Scientist: The target is UspA from Clostridiaceae: MKKDKNIMVCVTQQKTCERLIKKGKELKDKIDGELHVVHVAREDENFLGNSKQADAIEYLYGISKSVGADMTVLRSNDVCAAITKFATENGVGHIVLGEPPKGCQQESIVDLLKESMKDVNFYLVS

The starting antibody Fv, numbered sequentially along each chain, is: VH: QVQLVQSGAEVKKPGASVKVSCKASGYTFTDYSINWVRQAPGQGLEWMGEIVRKNDKTYYDEKFQGRVTMTRDTSISTAYMELSRLRSDDTAVYYCARIGGNYPLTFAYWGQGTTVTVSS VL: DIQMTQSPSFLSASVGDRVTITCRASQSFQNNFAWYQQKPEKAPKRLIYRISNLDSGVPSRFSGSGSGTEFTLTISSLQPEDFATYYCQQAYIVYSTFGQGTKLEIK

A model of the two together, with the target as the first chain:
């Protein structure tokens, strides 16, 4: 229970996710825990070369280093499972996420994660 | 046992300042932030701000920005809240509070409160 | 800013009654949410954290529930010692807000 103190920030391939990393840093300053920044890439995604996605990941990696966070890119077509596995393996008790789009008909990734990890604190950032 | 023990009641005139202390015991002081909450007579609870455990960073509610200063002395496990340019509507009980563990952001431990009366 | 509105502001009930207090947030965010009990001249006491978890030593007649923007505190069988004012709180990473309170009086 108390060893699940680490913080994960889930980001997408958008430079605007810097705001999520900054909120993760604010939380890390408030509670004692390591800060992880995680992106789940689909198995068929290609970051090599000059893609705009590679630029965003490099930017977010720099932001992560600047706040003392480790950044990890996971490859999986099952985002919920990948995040859950990483969280369990790294003692994550706090997860920072962007707010899902309004009007989404499918069960959101946030809802799936909450069902999968009932003892984890979730922080939705607009 | 976690305890937060606050300084005694204060009577002040408008325009003065007050500094309330909160001495912590029963835990490693630098592991947790200290929050300040006030309650005017017959009114509800009002969050004022916090001083962060790691680096003395402070966050204040905008209504107190510019009048409140939160500090601490880690050598004596004591946090302070100073409110300046006091007005009669600053009459309240002032509480320090601490979160519980790493999971909740809500206040498991409270000081006994310090009554501050601002009157001419 | 996120506004927390409690209802009712005042409630009168008899020992043994089932009592429900509702707290509504102006925006949906599902960070830490708590309920506090405050008796006259005393500091608040946290009863429930993370929406539905009872703090140590809190009687099982207290329960919390809710999601989205609406949260409830329920006392299943009201006791004389439950006379108090009850506050909800929604905590965000670097900000916290309280409901305006519900004063519960025993008939």
């Amino acid at each position: 229970m108390k060893k699940d103190k680490n913080i994960m920030v889930c980001v997408t391939q958008q430079k605007t996710c810097e705001r999520l990393i900054k909120k993760g840093k604010e939380l890390k300053d408030k509670i004692d825990g390591e800060l992880h920044v995680v992106h789940v890439a689909r198995e068929d995604e290609n970051f090599l070369g000059n893609s705009k996605q590679a630029d965003a990941i490099e930017y977010l990696y720099g932001i992560s280093k600047s706040v003392g966070a480790d950044m990890t890119v996971l490859r999986s077509n099952d985002v919920c499972a990948a995040i859950t596995k990483f969280a369990t393996e790294n003692g994550v008790g706090h997860i920072v996420l962007g707010e899902p789009p309004k009007g989404c008909q499918q069960e959101s990734i946030v809802d799936l994660l909450k069902e999968s990890m009932k003892d984890v604190n979730f922080y939705l950032v607009s | 046992q976690v305890q937060l023990v606050q300084s005694g009641a204060e009577v002040k005139k408008p325009g003065a300042s007050v500094k309330v202390s909160c001495k912590a015991s029963g835990y490693t002081f630098t592991d947790y932030s200290i929050n300040w909450v006030r309650q005017a007579p017959g009114q509800g609870l009002e969050w004022m701000g916090e001083i962060v455990r790691k680096n003395d960073k402070t966050y204040y509610d905008e209504k107190f920005q510019g009048r409140v200063t939160m500090t601490r002395d880690t050598s004596i496990s004591t946090a302070y809240m100073e409110l300046s340019r006091l007005r009669s509507d600053d009459t309240a009980v002032y509480y320090c509070a601490r979160i519980g563990g790493n999971y909740p952001l809500t206040f498991a431990y409270w000081g006994q409160g310090t009554t501050v009366t601002v009157s001419s | 800013d996120i506004q927390m509105t409690q209802s009712p502001s005042f409630l009168s009930a008899s020992v043994g009654d089932r009592v429900t207090i509702t707290c509504r947030a102006s925006q949906s965010f599902q960070n830490n949410f708590a309920w506090y009990q405050q008796k006259p001249e005393k500091a608040p006491k946290r009863l429930i954290y993370r929406i539905s978890n009872l703090d140590s030593g809190v009687p099982s007649r207290f329960s919390g529930s809710g999601s989205g923007t609406e949260f409830t505190l329920t006392i299943s069988s009201l006791q004389p010692e439950d006379f108090a004012t009850y506050y909800c709180q929604q905590a965000y990473i670097v900000y916290s807000t309280f409901g305006q309170g519900t004063k519960l009086e025993i008939k």

Colleague: All structures and binding changes here are computed predictions, not laboratory measurements.

Scientist: What does heavy E50R do in the first round?

Colleague: Heavy E50, in CDR-H2, forms a salt bridge with target K30. With arginine, predicted affinity falls sharply. The complex cannot be placed reliably, but a positive charge facing lysine plausibly repels it.

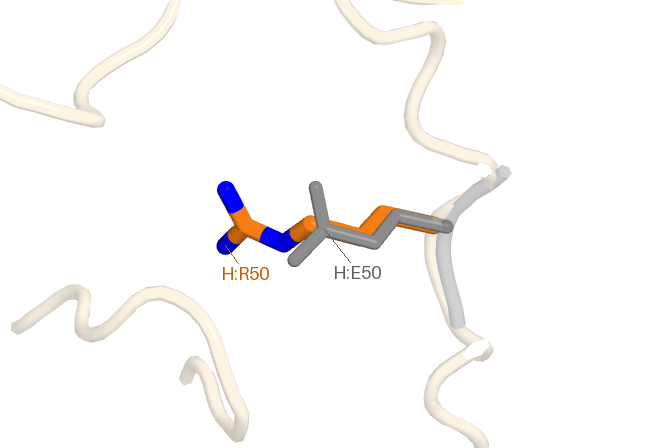
Heavy E50R, with the old binder laid onto the new pose, the old side chain gray, the new one orange and no target residue (otherwise blue) close enough to draw. These views use one predicted model apiece and draw its polar contacts as dashes; the text follows the consensus of the predictions, so the two can differ.

Scientist: And heavy P104A?

Colleague: This CDR-H3 proline only grazes target N121. The variant is a much better predicted binder and becomes the baseline. Alanine makes no lasting contact, but heavy R53 and N55 gain hydrogen bonds to target D29. Removing proline may let the loops settle differently.

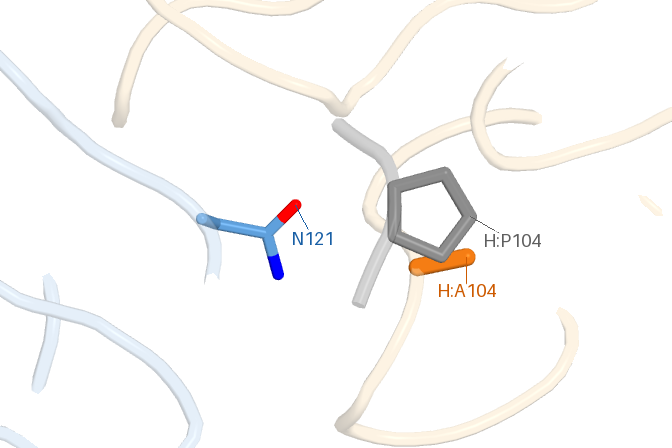
Heavy P104A beside target N121.

Scientist: What about heavy N102S with light F29Q/V94T?

Colleague: Heavy N102 and light F29 hydrogen-bond through their backbones to target H94 and K114, respectively. Light F29 also touches target L124, and light V94 touches target E26. Computed binding goes up, so all three substitutions are kept. Serine adds contact with target K5, while glutamine gives up L124 and light R50 loses a hydrogen bond. No single substitution can be credited.

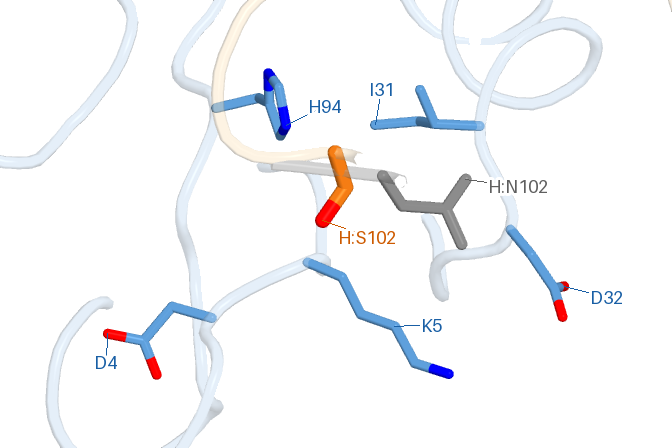
Heavy N102S near target K5, D32 and H94.

Scientist: How does heavy S33R/R53S with light Q29I fare?

Colleague: Heavy S33 brushes target K30, heavy R53 bonds to target D29 and D32, and light Q29 bonds to target K114. The predicted effect is strongly negative. No dependable pose emerges, so losing the arginine's salt bridge is only one possible cause.

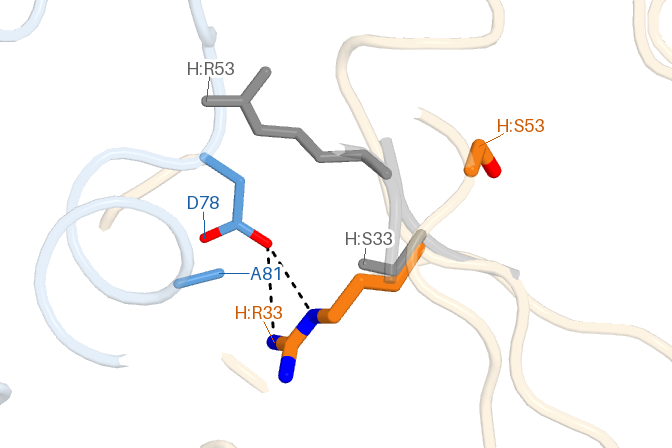
Heavy S33R/R53S with target D78 and A81, the old binder laid onto the new pose.

Scientist: And light Y92G?

Colleague: This CDR-L3 tyrosine hardly reaches target K30. Predicted binding stays about the same, and the baseline keeps tyrosine. Glycine makes equally marginal contact, suggesting the ring contributes little at this stage.

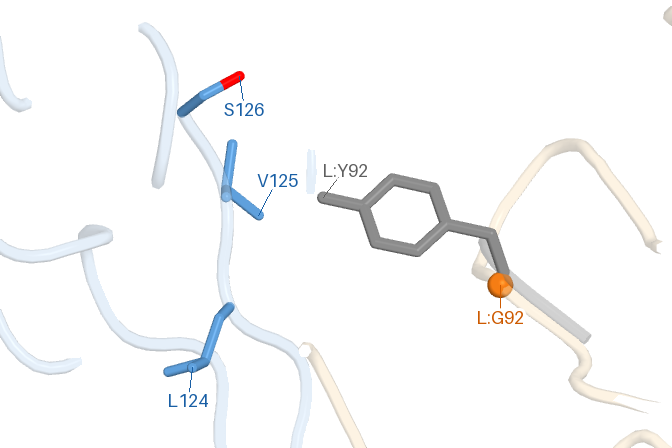
Light Y92G with target L124, V125 and S126.

Scientist: What happens with light T94H?

Colleague: Threonine rests against target E26. Computed binding goes down steeply. Histidine hydrogen-bonds to E26, but light N31 and N32 lose bonds to target F122 and N121, and heavy V52 leaves target K30. The larger ring may shift the whole interface.

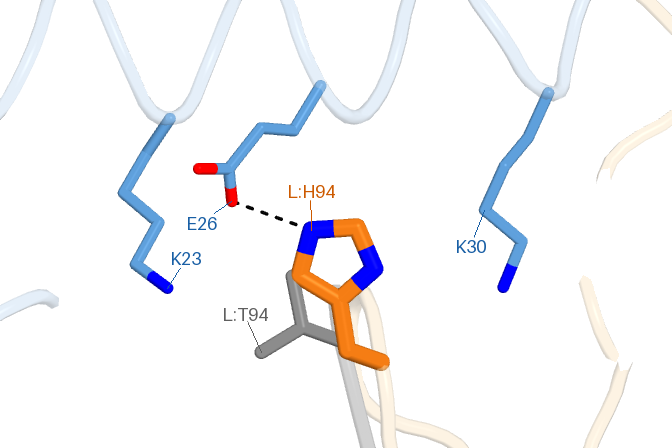
Light T94H near target K23, E26 and K30.

Scientist: And heavy V52L with light Q30V/R50K?

Colleague: Heavy V52 touches target D29 and K30, light Q30 bonds to target L124's backbone, and light R50 forms a salt bridge with target D119. The combination is predicted to impair binding. Leucine keeps its contacts, valine lies against target F122 and Y123, and lysine bonds to D119's backbone without the salt bridge. Hydrogen bonds to D29 also disappear. Lost polar contacts may be responsible, but the substitutions cannot be separated.

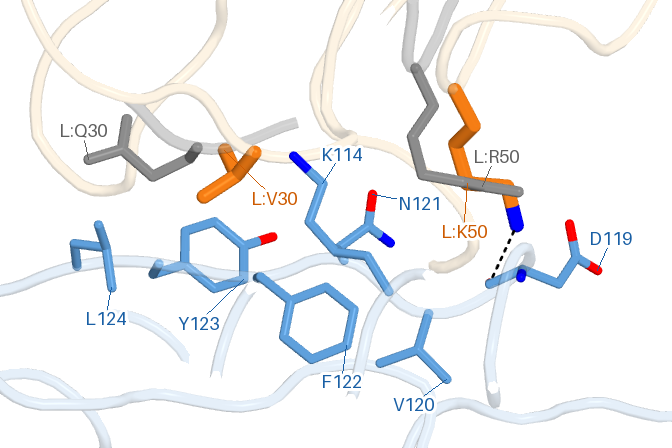
Light Q30V/R50K with target D119, F122, Y123 and L124.

Scientist: What does heavy I99T do?

Colleague: This CDR-H3 isoleucine just skims target I31. Predicted affinity falls. Threonine has no stable target contact, and light N31 and N32 lose hydrogen bonds to the target. The hydrophobic isoleucine may support the surrounding loops.

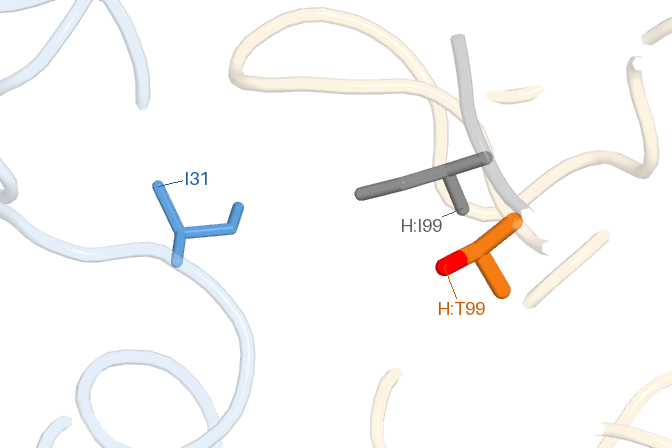
Heavy I99T beside target I31.

Scientist: How about heavy K54R with light R50T/Y92L?

Colleague: Heavy K54 touches target D29 near the similarly charged target K28. Light R50 pairs with target D119, and light Y92 brushes target K30. This is a poorer predicted binder. The new arginine forms a salt bridge with D29, but threonine trades the D119 bridge for a hydrogen bond to target N121, and CDR-H3 loses backbone bonds. Light R50 again looks useful, though neither round isolates it.

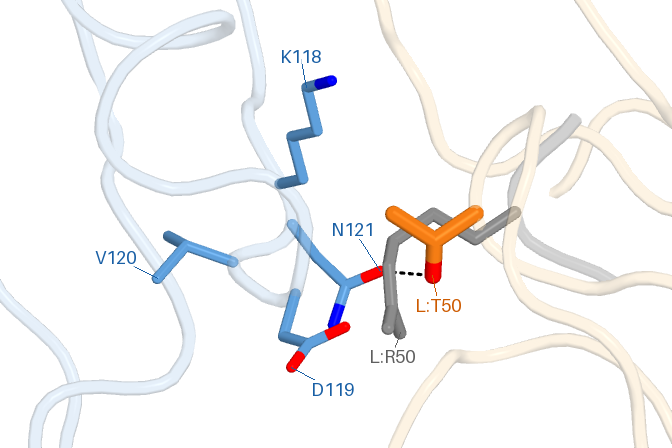
Light R50T near target D119 and N121.

Scientist: And heavy R53E?

Colleague: Arginine bonds to the backbone of target D29, leans on K30 and forms a salt bridge with D32. Predicted affinity falls a long way. Glutamate holds no consistent contact, probably in part because those aspartates repel it.

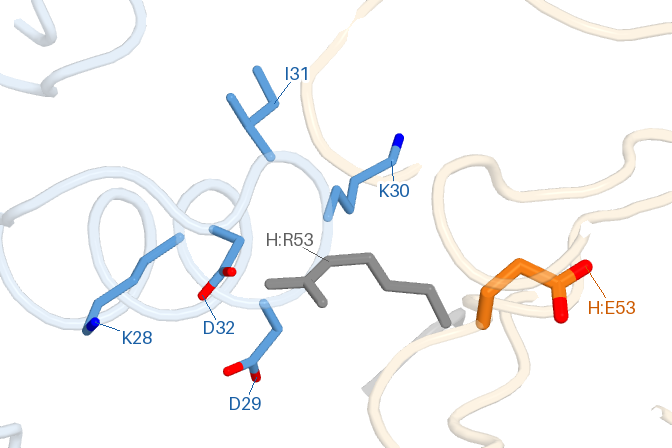
Heavy R53E with target K28 through D32.

Scientist: What about heavy R53V?

Colleague: The same arginine contacts are at stake, and the variant is a much poorer predicted binder. Valine does not engage the target, and light Q29 and N31 lose hydrogen bonds. Since valine is neutral, the arginine's own reach and bonding seem to matter, beyond any repulsion.

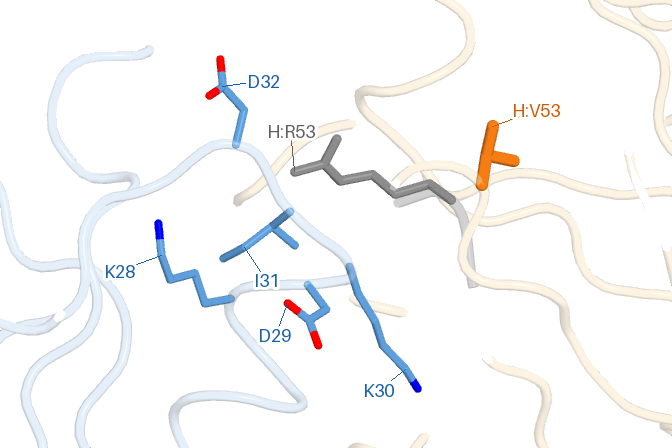
Heavy R53V with target K28 through D32.

Scientist: And heavy A104R?

Colleague: Alanine sits at the edge of target N121. Arginine is predicted to impair binding severely. It finds no steady partner, heavy L105 leaves target L27, and light N32 and R50 lose contacts with N121. Taken with the proline result, this suggests a need for a small residue that leaves the backbone free.

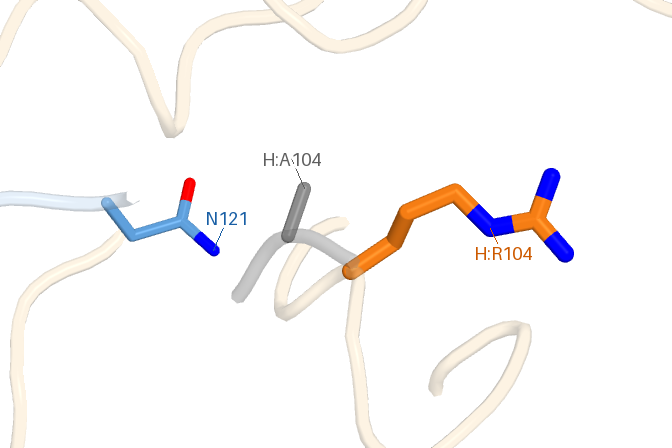
Heavy A104R beside target N121.

Scientist: What happens with light I93D?

Colleague: Isoleucine nestles among target K23, E26, L27 and Y123, its backbone bonding to K30. Computed binding goes down sharply. Aspartate only grazes the two lysines. A short, charged side chain probably cannot cover the nonpolar surface of L27 and Y123.

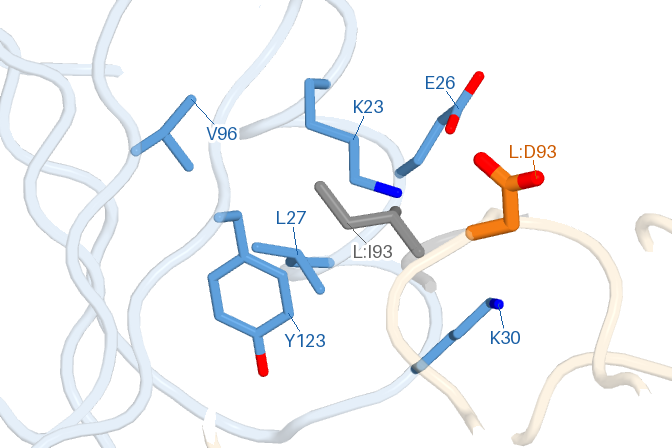
Light I93D among target K23, E26, L27, K30 and Y123.

Scientist: And heavy R53P?

Colleague: Arginine again starts against target D29, K30 and D32. The predicted effect is negative, though less so than with glutamate or valine. Proline likewise has no lasting contact, and the contacts do not explain its milder penalty.

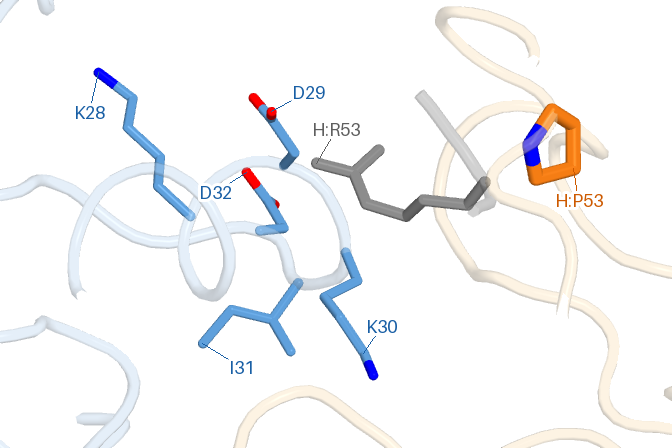
Heavy R53P with target K28 through D32.

Scientist: How does light Q30T fare?

Colleague: This CDR-L1 glutamine touches target Y123 and bonds to the backbone of L124. Predicted affinity rises, and threonine joins the baseline. It bonds to target F122's backbone, while light Q29 exchanges target K114 for a backbone pairing with L124. Light R50 gains bonds to the backbone of target K118 and D119. The shorter side chain may let the loop lie closer along the target strand.

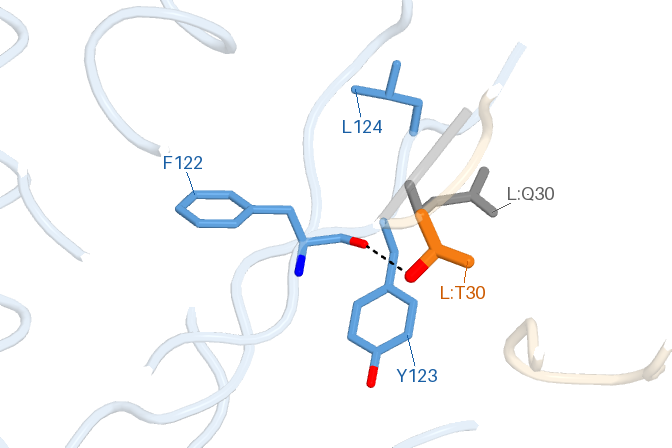
Light Q30T along target F122, Y123 and L124.

Scientist: What about heavy S33D/R53E with light N31K?

Colleague: Heavy S33 skims target K30, heavy R53 now simply rests against target K30 and D32, and light N31 bonds to the backbone of target V120 and F122. The predicted effect is strongly negative. Aspartate gains a salt bridge to K30, but glutamate disengages and lysine bonds to target K118 and N121 instead. Heavy R53E, damaging alone, is a likely contributor.

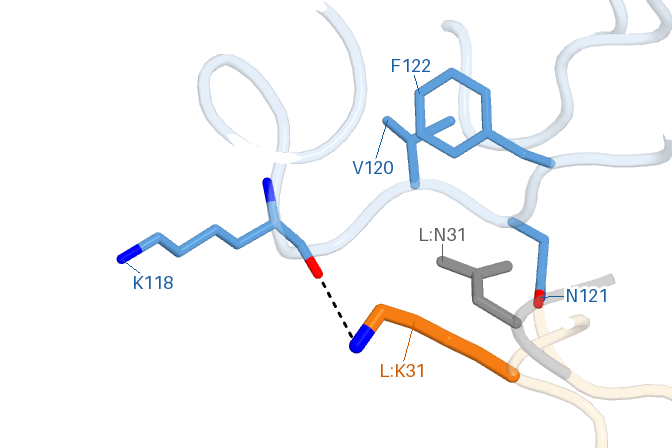
Light N31K near target K118, V120, N121 and F122.

Scientist: And heavy S102N?

Colleague: Serine touches target K5, and its backbone bonds to target H94. Computed binding is essentially unchanged, so serine stays. Asparagine merely brushes target N121, but heavy Y103 picks up target K5 and I31, perhaps compensating. This hints that the third round's gain owed more to the light substitutions.

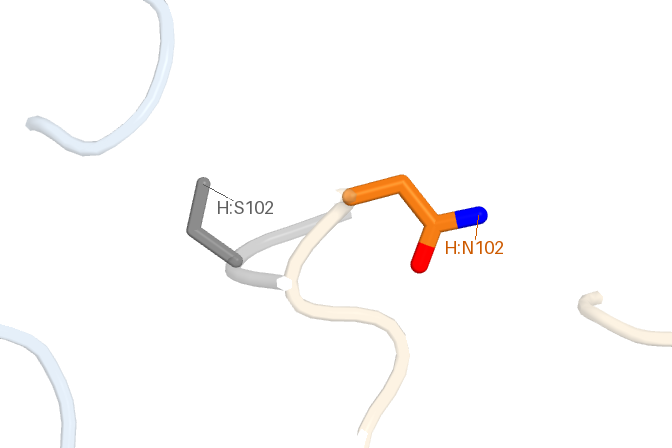
Heavy S102N, with the old binder laid onto the new pose and no target residue close enough to draw.

Scientist: Which design ranks highest overall?

Colleague: The one carrying heavy N102S/P104A and light F29Q/Q30T/V94T. It is a far better predicted binder than the start, with a confidently modelled interface: VH: QVQLVQSGAEVKKPGASVKVSCKASGYTFTDYSINWVRQAPGQGLEWMGEIVRKNDKTYYDEKFQGRVTMTRDTSISTAYMELSRLRSDDTAVYYCARIGGSYALTFAYWGQGTTVTVSS VL: DIQMTQSPSFLSASVGDRVTITCRASQSQTNNFAWYQQKPEKAPKRLIYRISNLDSGVPSRFSGSGSGTEFTLTISSLQPEDFATYYCQQAYITYSTFGQGTKLEIK

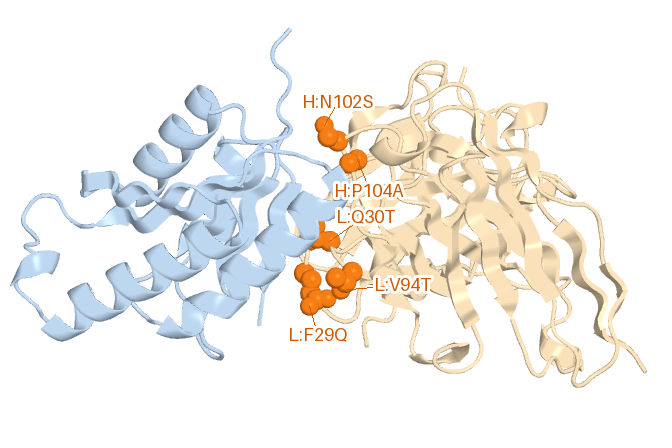
The final complex, with the target pale blue, the binder pale orange and side chains that differ from the start as orange spheres.

Scientist: So what does this target want from a binder?

Colleague: Along the target helix, the predictions favor an acid at heavy 50 facing target K30, arginine at heavy 53 reaching target D32, and hydrophobic light I93 and heavy L105 against target L27 and Y123. Along the target strand from N121 to L124, they favor compact polar residues that hydrogen-bond, as light T30, N31 and N32 do, with light R50 pairing with nearby target D119.

Residues with little direct contact also count, with alanine preferred at heavy 104 and isoleucine at heavy 99. The predictions disfavor reversing the charge at heavy 50 or 53, putting an acid at light 93, and adding bulk at heavy 104 or light 94.